Nanobody mutations against a Croceibacterium protein

The starting design is a nanobody that sits against helices and loops of its target, using its framework, CDR2 and CDR3, with a little help from CDR1. The target is a carboxymuconolactone decarboxylase-like domain-containing protein from Croceibacterium. Nothing here is measured: all structures and outcomes are computed predictions.

Target: MYDFIDRPLVRQDRNVQLFVWSMRQWASAALDGRCVCRLVSCAFRSAELKDAVEPLHQAMHALCHHGHTSMRFGAVQRSAITEHEAILLSALIAAGNGQHRTLDTICTALVTSEAAPVLSASLQALSGAFADAELGFATVNG

Starting design: DVQLQESGGGLVQAGGSLRLSCAASGSISSFKSMGWWRQAPGKEREFVARIKSDGGTRLADSVKGRFTISIDSAENTLALQMNRLKPEDTAVYYCFAYDSNAYWGQGTQVTVSS

The predicted pose of the binder on its target:
């Protein structure tokens, strides 16, 4: 978590840049009332992350529709990683390391109790899809 | 940091009208967009409307023709005019603003009685 807060996004590894960018694009489209879709799908397909598209969609739906209103996601053009973006990166790392209790604790803190299991499962699937594409979030890559 | 404060919520009979306002701690013209989401009892939070700095608007299909979103430059507020209200419009209404971050207000309750 503290490894990311306020850090320039452009100086991060490719997995971090792709995830944070995709989250910001998804949130921007949702706030605009648009379909949340094609740009992220195209970018993920180009990075061999086609299996991450649906888990990202599920995770972002839980965050945007069931997340606490105190959450702060960066706008698309923001250079620095926000605190809540850093927390989500820690969740992806926990998922990649098989740390299920840590992941569940993070999800319970971010969304309502109804949505927390869906968020946890989605982040596990997302982390797995990234790992399958050689973009894994496990601490060995840190 | 941006602070958003909603006002204008309340109880209204079906078919009635209500006007919500959202005041921002800074100049409203500095945001790329502002708008409204809502959360009905037992439902997830959903998009209602947004207005961009260029004046372009978008509304959810469920409120088109009944709701109007606008910026009041003289008052430095975002407004949502809600006409022909239905019980289904009962919800907490949250203001949002978007510039370098996405910001949410605390919400204001709208209750539409039959």
């Amino acid at each position: 978590m503290y490894d990311f807060i306020d850090r320039p996004l452009v100086r991060q590894d490719r997995n971090v840049q792709l995830f944070v960018w995709s989250m910001r694009q998804w949130a921007s489209a949702a706030l605009d009332g648009r379909c949340v879709c094609r740009l992220v799908s195209c970018a993920f397909r180009s990075a061999e992350l086609k299996d991450a598209v649906e888990p990202l969609h599920q995770a972002m739906h839980a965050l945007c529709h069931h997340g606490h209103t105190s959450m702060r996601f960066g706008a698309v053009q923001r250079s620095a990683i926000t605190e809540h973006e850093a927390i989500l990166l820690s969740a992806l790392i926990a998922a990649g390391n098989g740390q299920h209790r840590t992941l569940d604790t993070i999800c319970t803190a971010l969304v309502t109790s109804e949505a927390a299991p869906v968020l946890s499962a989605s982040l596990q699937a997302l982390s797995g899809a990234f790992a399958d594409a050689e973009l894994g979030f496990a601490t060995v890559n840190g | 940091d941006v602070q958003l404060q909603e006002s204008g919520g309340g109880l209204v009979q079906a078919g009635g009208s209500l006007r919500l306002s959202c005041a921002a701690s800074g100049s409203i013209s500095s945001f790329k967009s502002m708008g409204w989401w809502r959360q009905a009892p037992g439902k997830e939070r959903e998009f209602v409307a947004r207005i961009k700095s260029d004046g372009g608007t978008r509304l959810a299909d469920s409120v088109k023709g009944r709701f109007t979103i606008s910026i009041d430059s003289a008052e430095n507020t975002l407004a949502l005019q809600m006409n022909r209200l239905k019980p289904e419009d009962t919800a907490v209404y949250y203001c949002f603003a978007y510039d370098s971050n996405a910001y949410w207000g605390q919400g204001t309750q709208v209750t539409v009685s039959s």

Numbering is sequential along each chain, without an antibody scheme. Each trial mutates the binder and is compared with the parent sequence, meaning the best design so far.

Trial 1. Q: Binder Arg58 hydrogen-bonds to target Asp32's backbone and touches Gly33, while binder Tyr103 rests against target Arg72. What do p.Arg58Val and p.Tyr103Arg do? A: They bring a large predicted loss, with no reliable pose. Valine cannot keep that hydrogen bond, and the new arginine may repel target Arg72.

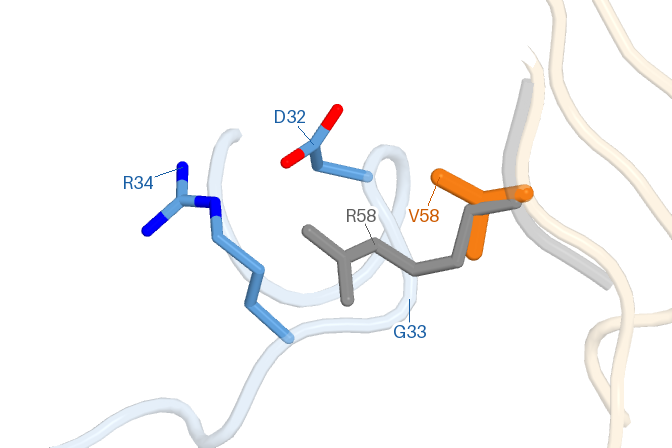
Mutation p.Arg58Val overlaid on the parent's pose, with the old side chain gray, the new orange, and target Asp32, Gly33 and Arg34 blue. The close-ups each come from a single predicted structure, whose polar contacts are dashed; only those that persist from model to model count as bonds in the text.

Trial 2. Q: What if p.Arg58Gln, beside target Asp32, accompanies p.Phe96Ile, which replaces a ring touching target Leu31? A: The variant ranks far worse and cannot be placed confidently. Both shorter side chains may fail to reach their partners.

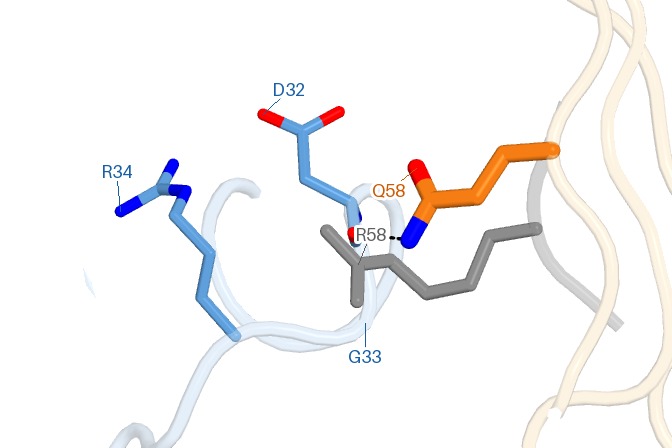
Mutation p.Arg58Gln with target Asp32, Gly33 and Arg34.

Trial 3. Q: Binder Arg50 forms a salt bridge with target Asp32; binder Tyr98 touches target Leu31 and Ala75 and hydrogen-bonds to Val76's backbone. How do p.Arg50Leu and p.Tyr98Asn fare? A: The modelled interaction gets much weaker, leaving the pose uncertain. Losing both a charge pair and hydrophobic surface could explain this.

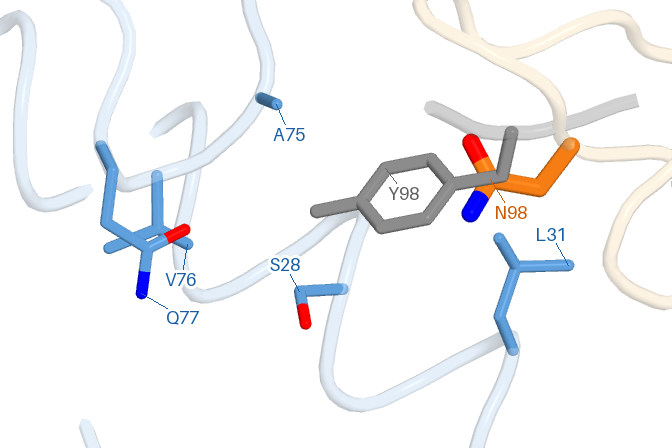
Mutation p.Tyr98Asn with target Leu31, Ala75 and Val76.

Trial 4. Q: Binder Ser100 shares a backbone hydrogen bond with target Ala75, and binder Tyr103 meets target Arg72. What follows from p.Ser100Gly and p.Tyr103Lys? A: A large predicted loss follows, without a dependable pose. Glycine may loosen CDR3, and lysine may repel the target's arginine.

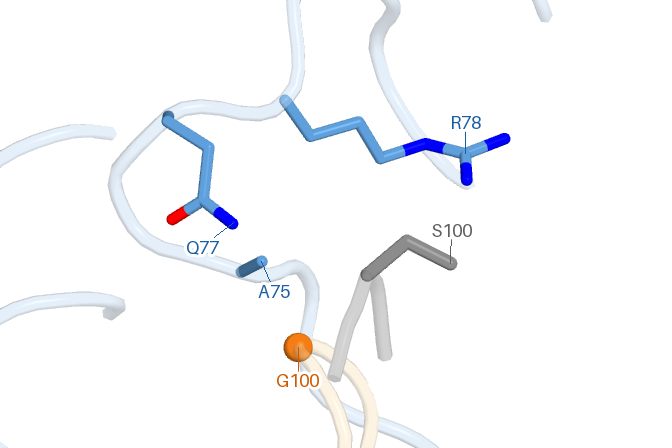
Mutation p.Ser100Gly with target Ala75, Gln77 and Arg78.

Trial 5. Q: What happens when p.Tyr98Arg and p.Tyr103Arg replace the rings against target Leu31 and Arg72, respectively? A: The pair is expected to reduce affinity greatly, and its contacts are unresolved. Positive charge probably suits neither a hydrophobic neighbor nor a basic one.

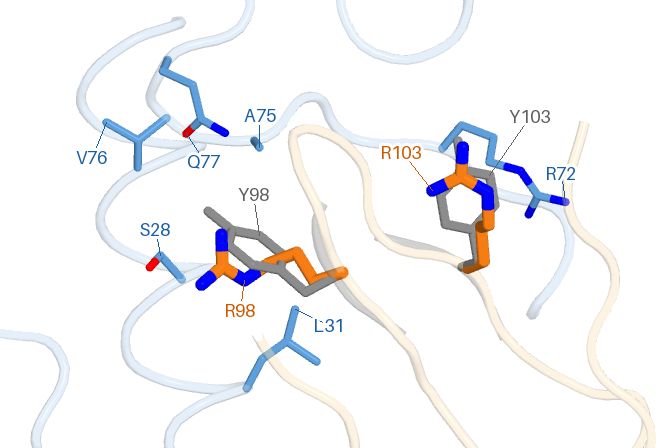
Mutations p.Tyr98Arg and p.Tyr103Arg overlaid on the parent's pose, with target Leu31, Arg72 and Ala75.

Trial 6. Q: How do p.Arg58Ser and p.Tyr98Leu fare, at positions touching target Asp32 and Leu31, respectively? A: They rank far worse, yielding no trustworthy pose. Serine is probably too short for arginine's hydrogen bond, though leucine may contribute too.

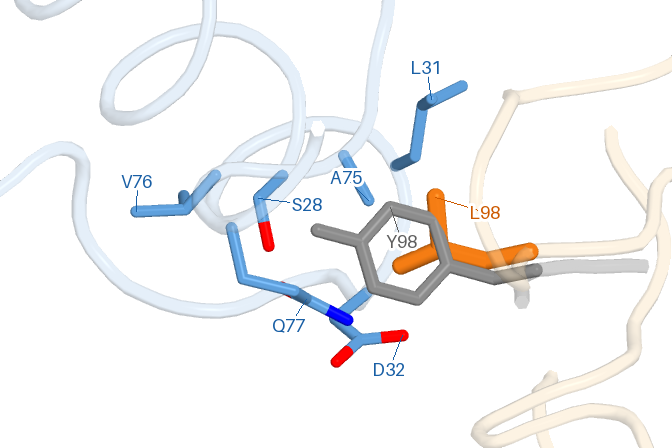
Mutation p.Tyr98Leu with target Leu31, Asp32 and Ala75.

Trial 7. Q: Binder Asn101 hydrogen-bonds to target Arg78. What comes of p.Asn101Arg together with p.Tyr98Arg, beside target Leu31? A: The modelled interaction gets much weaker, and placement is uncertain. Added positive charge may be unwelcome near the target's arginines.

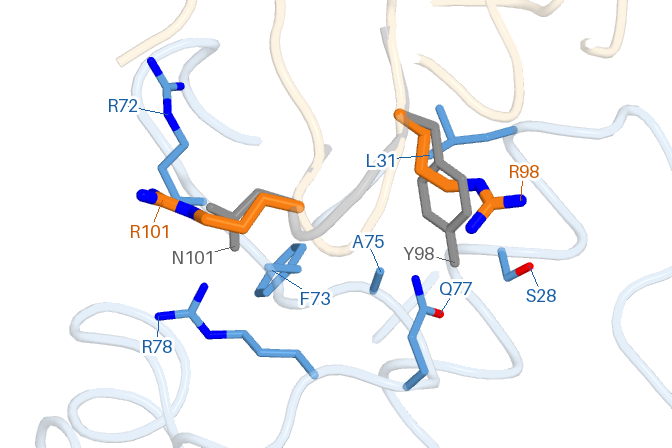
Mutations p.Tyr98Arg and p.Asn101Arg overlaid on the parent's pose, with target Leu31, Arg72 and Arg78.

Trial 8. Q: Binder Ser100 and Ala102 pair backbone to backbone with target Ala75 and Phe73. What do p.Ser100Asp and p.Ala102Leu do? A: The predicted loss is large, with no clear pose. Leucine's bulk might push the paired backbones apart, but its effect is not isolated.

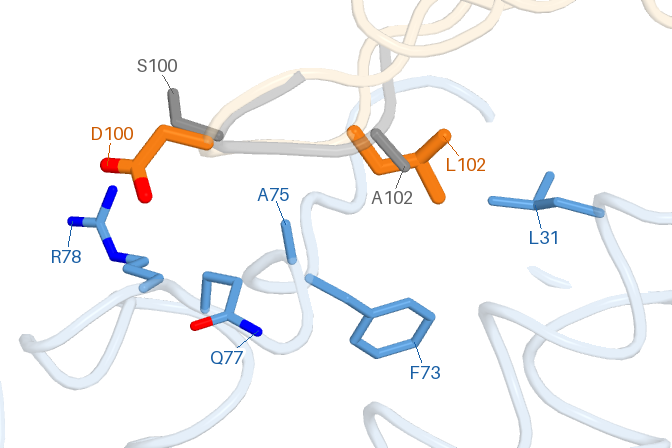
Mutations p.Ala102Leu and p.Ser100Asp with target Leu31, Phe73 and Ala75.

Trial 9. Q: What does p.Ala102Val alone do at the position paired with target Phe73? A: It ranks worse. Valine keeps the backbone bond and gains contact with target Leu31, but binder Arg45 loses its hydrogen bond to target Cys64's backbone. Extra bulk may shift how the nanobody sits.

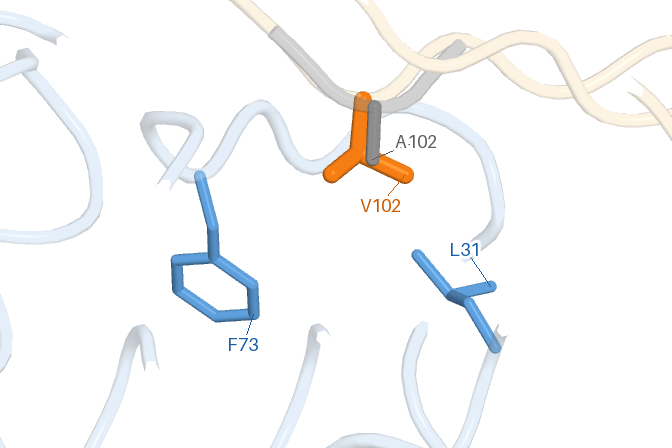
Mutation p.Ala102Val with target Leu31 and Phe73.

Trial 10. Q: What about p.Tyr98Val alone, replacing the side chain that meets target Leu31, Ala75 and Val76? A: It is expected to reduce affinity. Valine only grazes target Leu31 and Ala75 and loses the hydrogen bond to Val76, suggesting that it is too small.

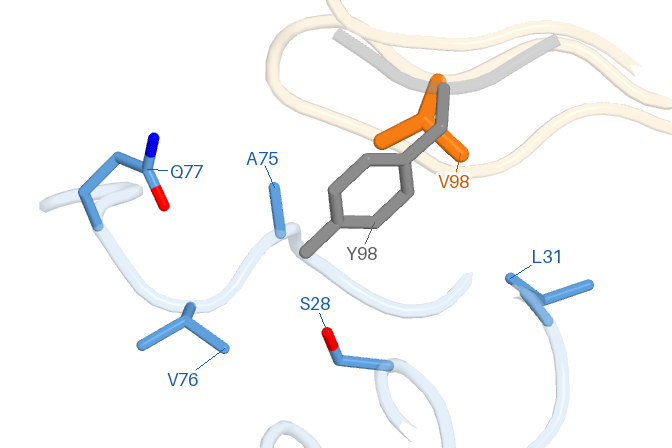
Mutation p.Tyr98Val with target Leu31, Ala75 and Val76.

Trial 11. Q: Binder Phe96 lies against target Leu31. What does p.Phe96Trp change? A: This mutation alone causes a large predicted loss. No reliable contacts are available to explain it, but the larger ring may not fit.

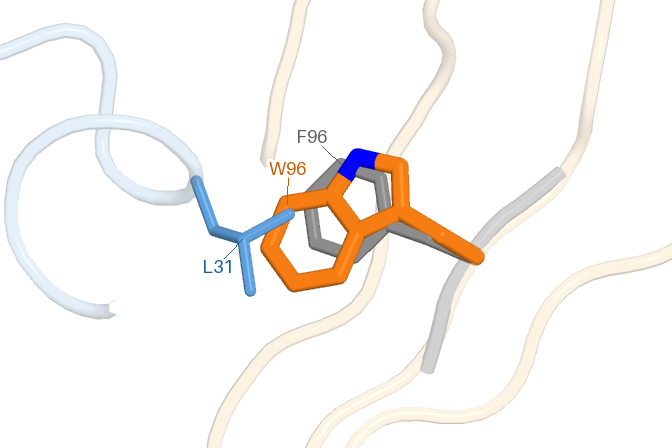
Mutation p.Phe96Trp overlaid on the parent's pose, with target Leu31.

Trial 12. Q: How do p.Arg50His and p.Arg58Thr fare, replacing both arginines that hold target Asp32? A: The variant ranks far worse and has no settled pose. Shorter, largely neutral side chains probably serve this aspartate poorly.

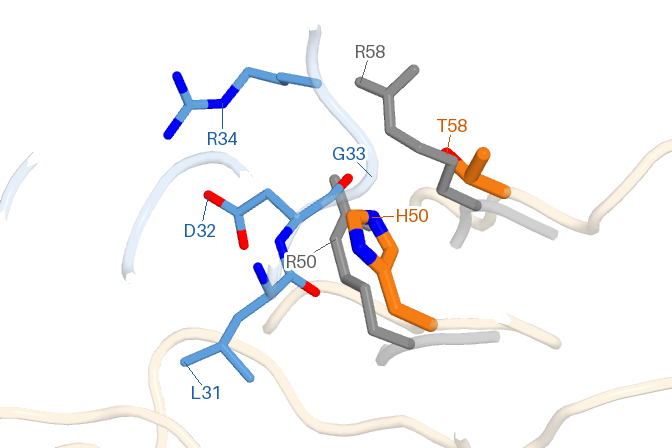
Mutations p.Arg50His and p.Arg58Thr with target Leu31, Asp32, Gly33 and Arg34.

Trial 13. Q: What follows from p.Ser100Thr and p.Asn101Ser, at positions hydrogen-bonded to target Ala75 and Arg78, respectively? A: The result is a predicted gain, and both enter the parent sequence. The same bonds persist, so the contacts do not explain the gain, and neither mutation can be credited alone.

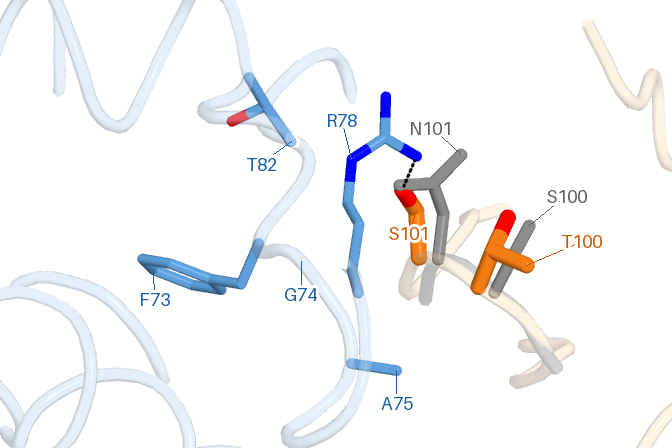
Mutations p.Asn101Ser and p.Ser100Thr with target Ala75, Arg78 and Thr82.

Trial 14. Q: Binder Tyr98 still meets target Leu31, Ala75 and Val76, while binder Asp99 just brushes Ala75. What do p.Tyr98Ile and p.Asp99Asn do? A: The modelled interaction gets stronger, and both are carried forward. Binder Ile98 keeps contact with target Leu31, binder Asn99 still skims target Ala75, and binder Thr100 gains a hydrogen bond to target Arg78. Isoleucine may fill the space better than valine, but the gain could also come from the asparagine.

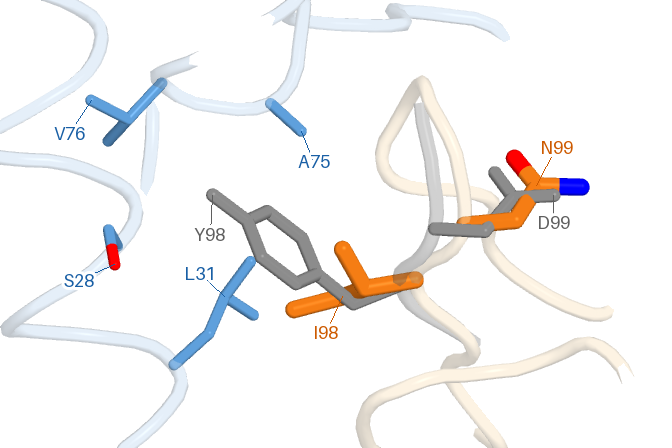
Mutations p.Tyr98Ile and p.Asp99Asn with target Leu31, Ala75 and Val76.

Trial 15. Q: How does this parent sequence respond to p.Arg58Ser and p.Phe96Ile, at contacts with target Asp32 and Leu31, respectively? A: The variant ranks far worse, without a credible pose. As in trial 2, losing the arginine's reach, the ring or both is the likely cause.

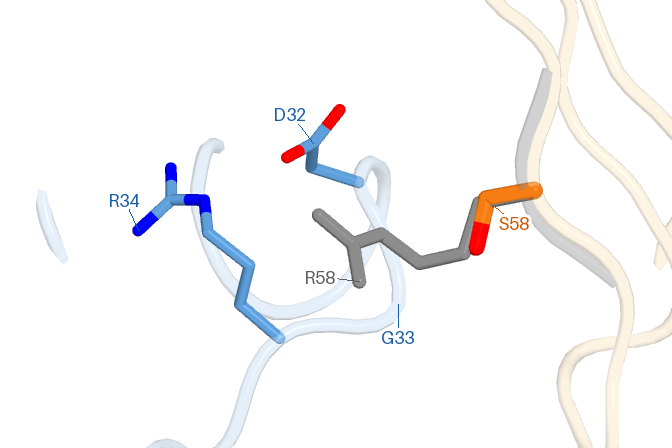
Mutation p.Arg58Ser overlaid on the parent's pose, with target Asp32, Gly33 and Arg34.

Trial 16. Q: Binder Ser101 hydrogen-bonds to target Arg78. What does p.Ser101Ile do? A: It is expected to enhance affinity and is kept. Isoleucine nestles against target Arg72, Arg78 and Thr82, while the hydrogen bond disappears, as does a salt bridge between binder Asp1 and target Arg72. Arginine and threonine have nonpolar carbons, and covering them may outweigh those losses.

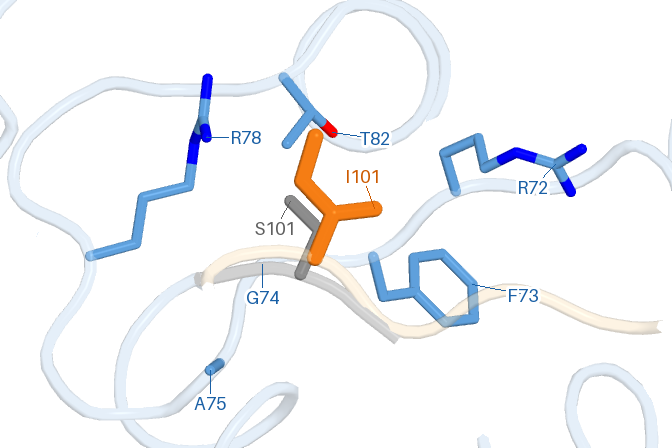
Mutation p.Ser101Ile with target Arg72, Arg78 and Thr82.

The best design comes from trial 16 and ranks far better than the start, with a confidently predicted interface. Relative to the start, it carries p.Tyr98Ile, p.Asp99Asn, p.Ser100Thr and p.Asn101Ile.

Final design: DVQLQESGGGLVQAGGSLRLSCAASGSISSFKSMGWWRQAPGKEREFVARIKSDGGTRLADSVKGRFTISIDSAENTLALQMNRLKPEDTAVYYCFAINTIAYWGQGTQVTVSS

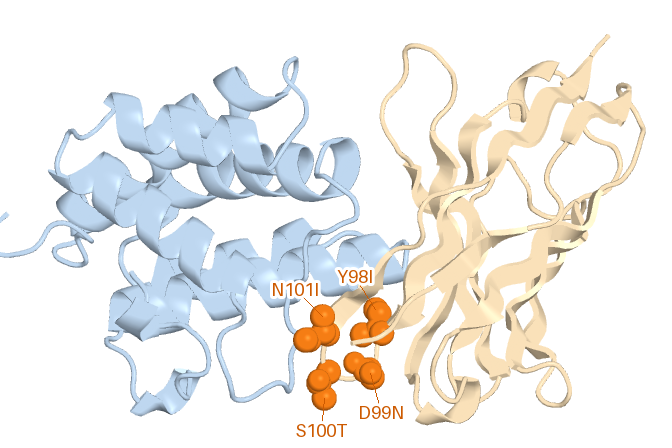
The final complex, with the target pale blue, the binder pale orange and side chains that differ from the start as orange spheres.

The predictions favor a binder that surrounds target Leu31 with hydrophobic side chains (Trp37, Phe47, Phe96, Ile98 and Trp104) and meets target Asp32 with positive ones (Arg50, Lys52 and Arg58). Every replacement of binder Arg50 or Arg58 fares badly, though always alongside another mutation. Binder Glu44 and Arg45, never mutated, supply hydrogen bonds around target His65.

In CDR3, the predictions favor backbone pairing with target Phe73 and Ala75, through a small alanine at binder position 102 and threonine at 100. They also favor hydrophobic isoleucine at 101, and Ile98 together with Asn99. They argue against tryptophan at 96, valine at 98 and extra bulk at 102. On the weaker evidence of paired mutations, they also discourage positive charge at 98, 101 and 103, near the target's arginine-bearing loop.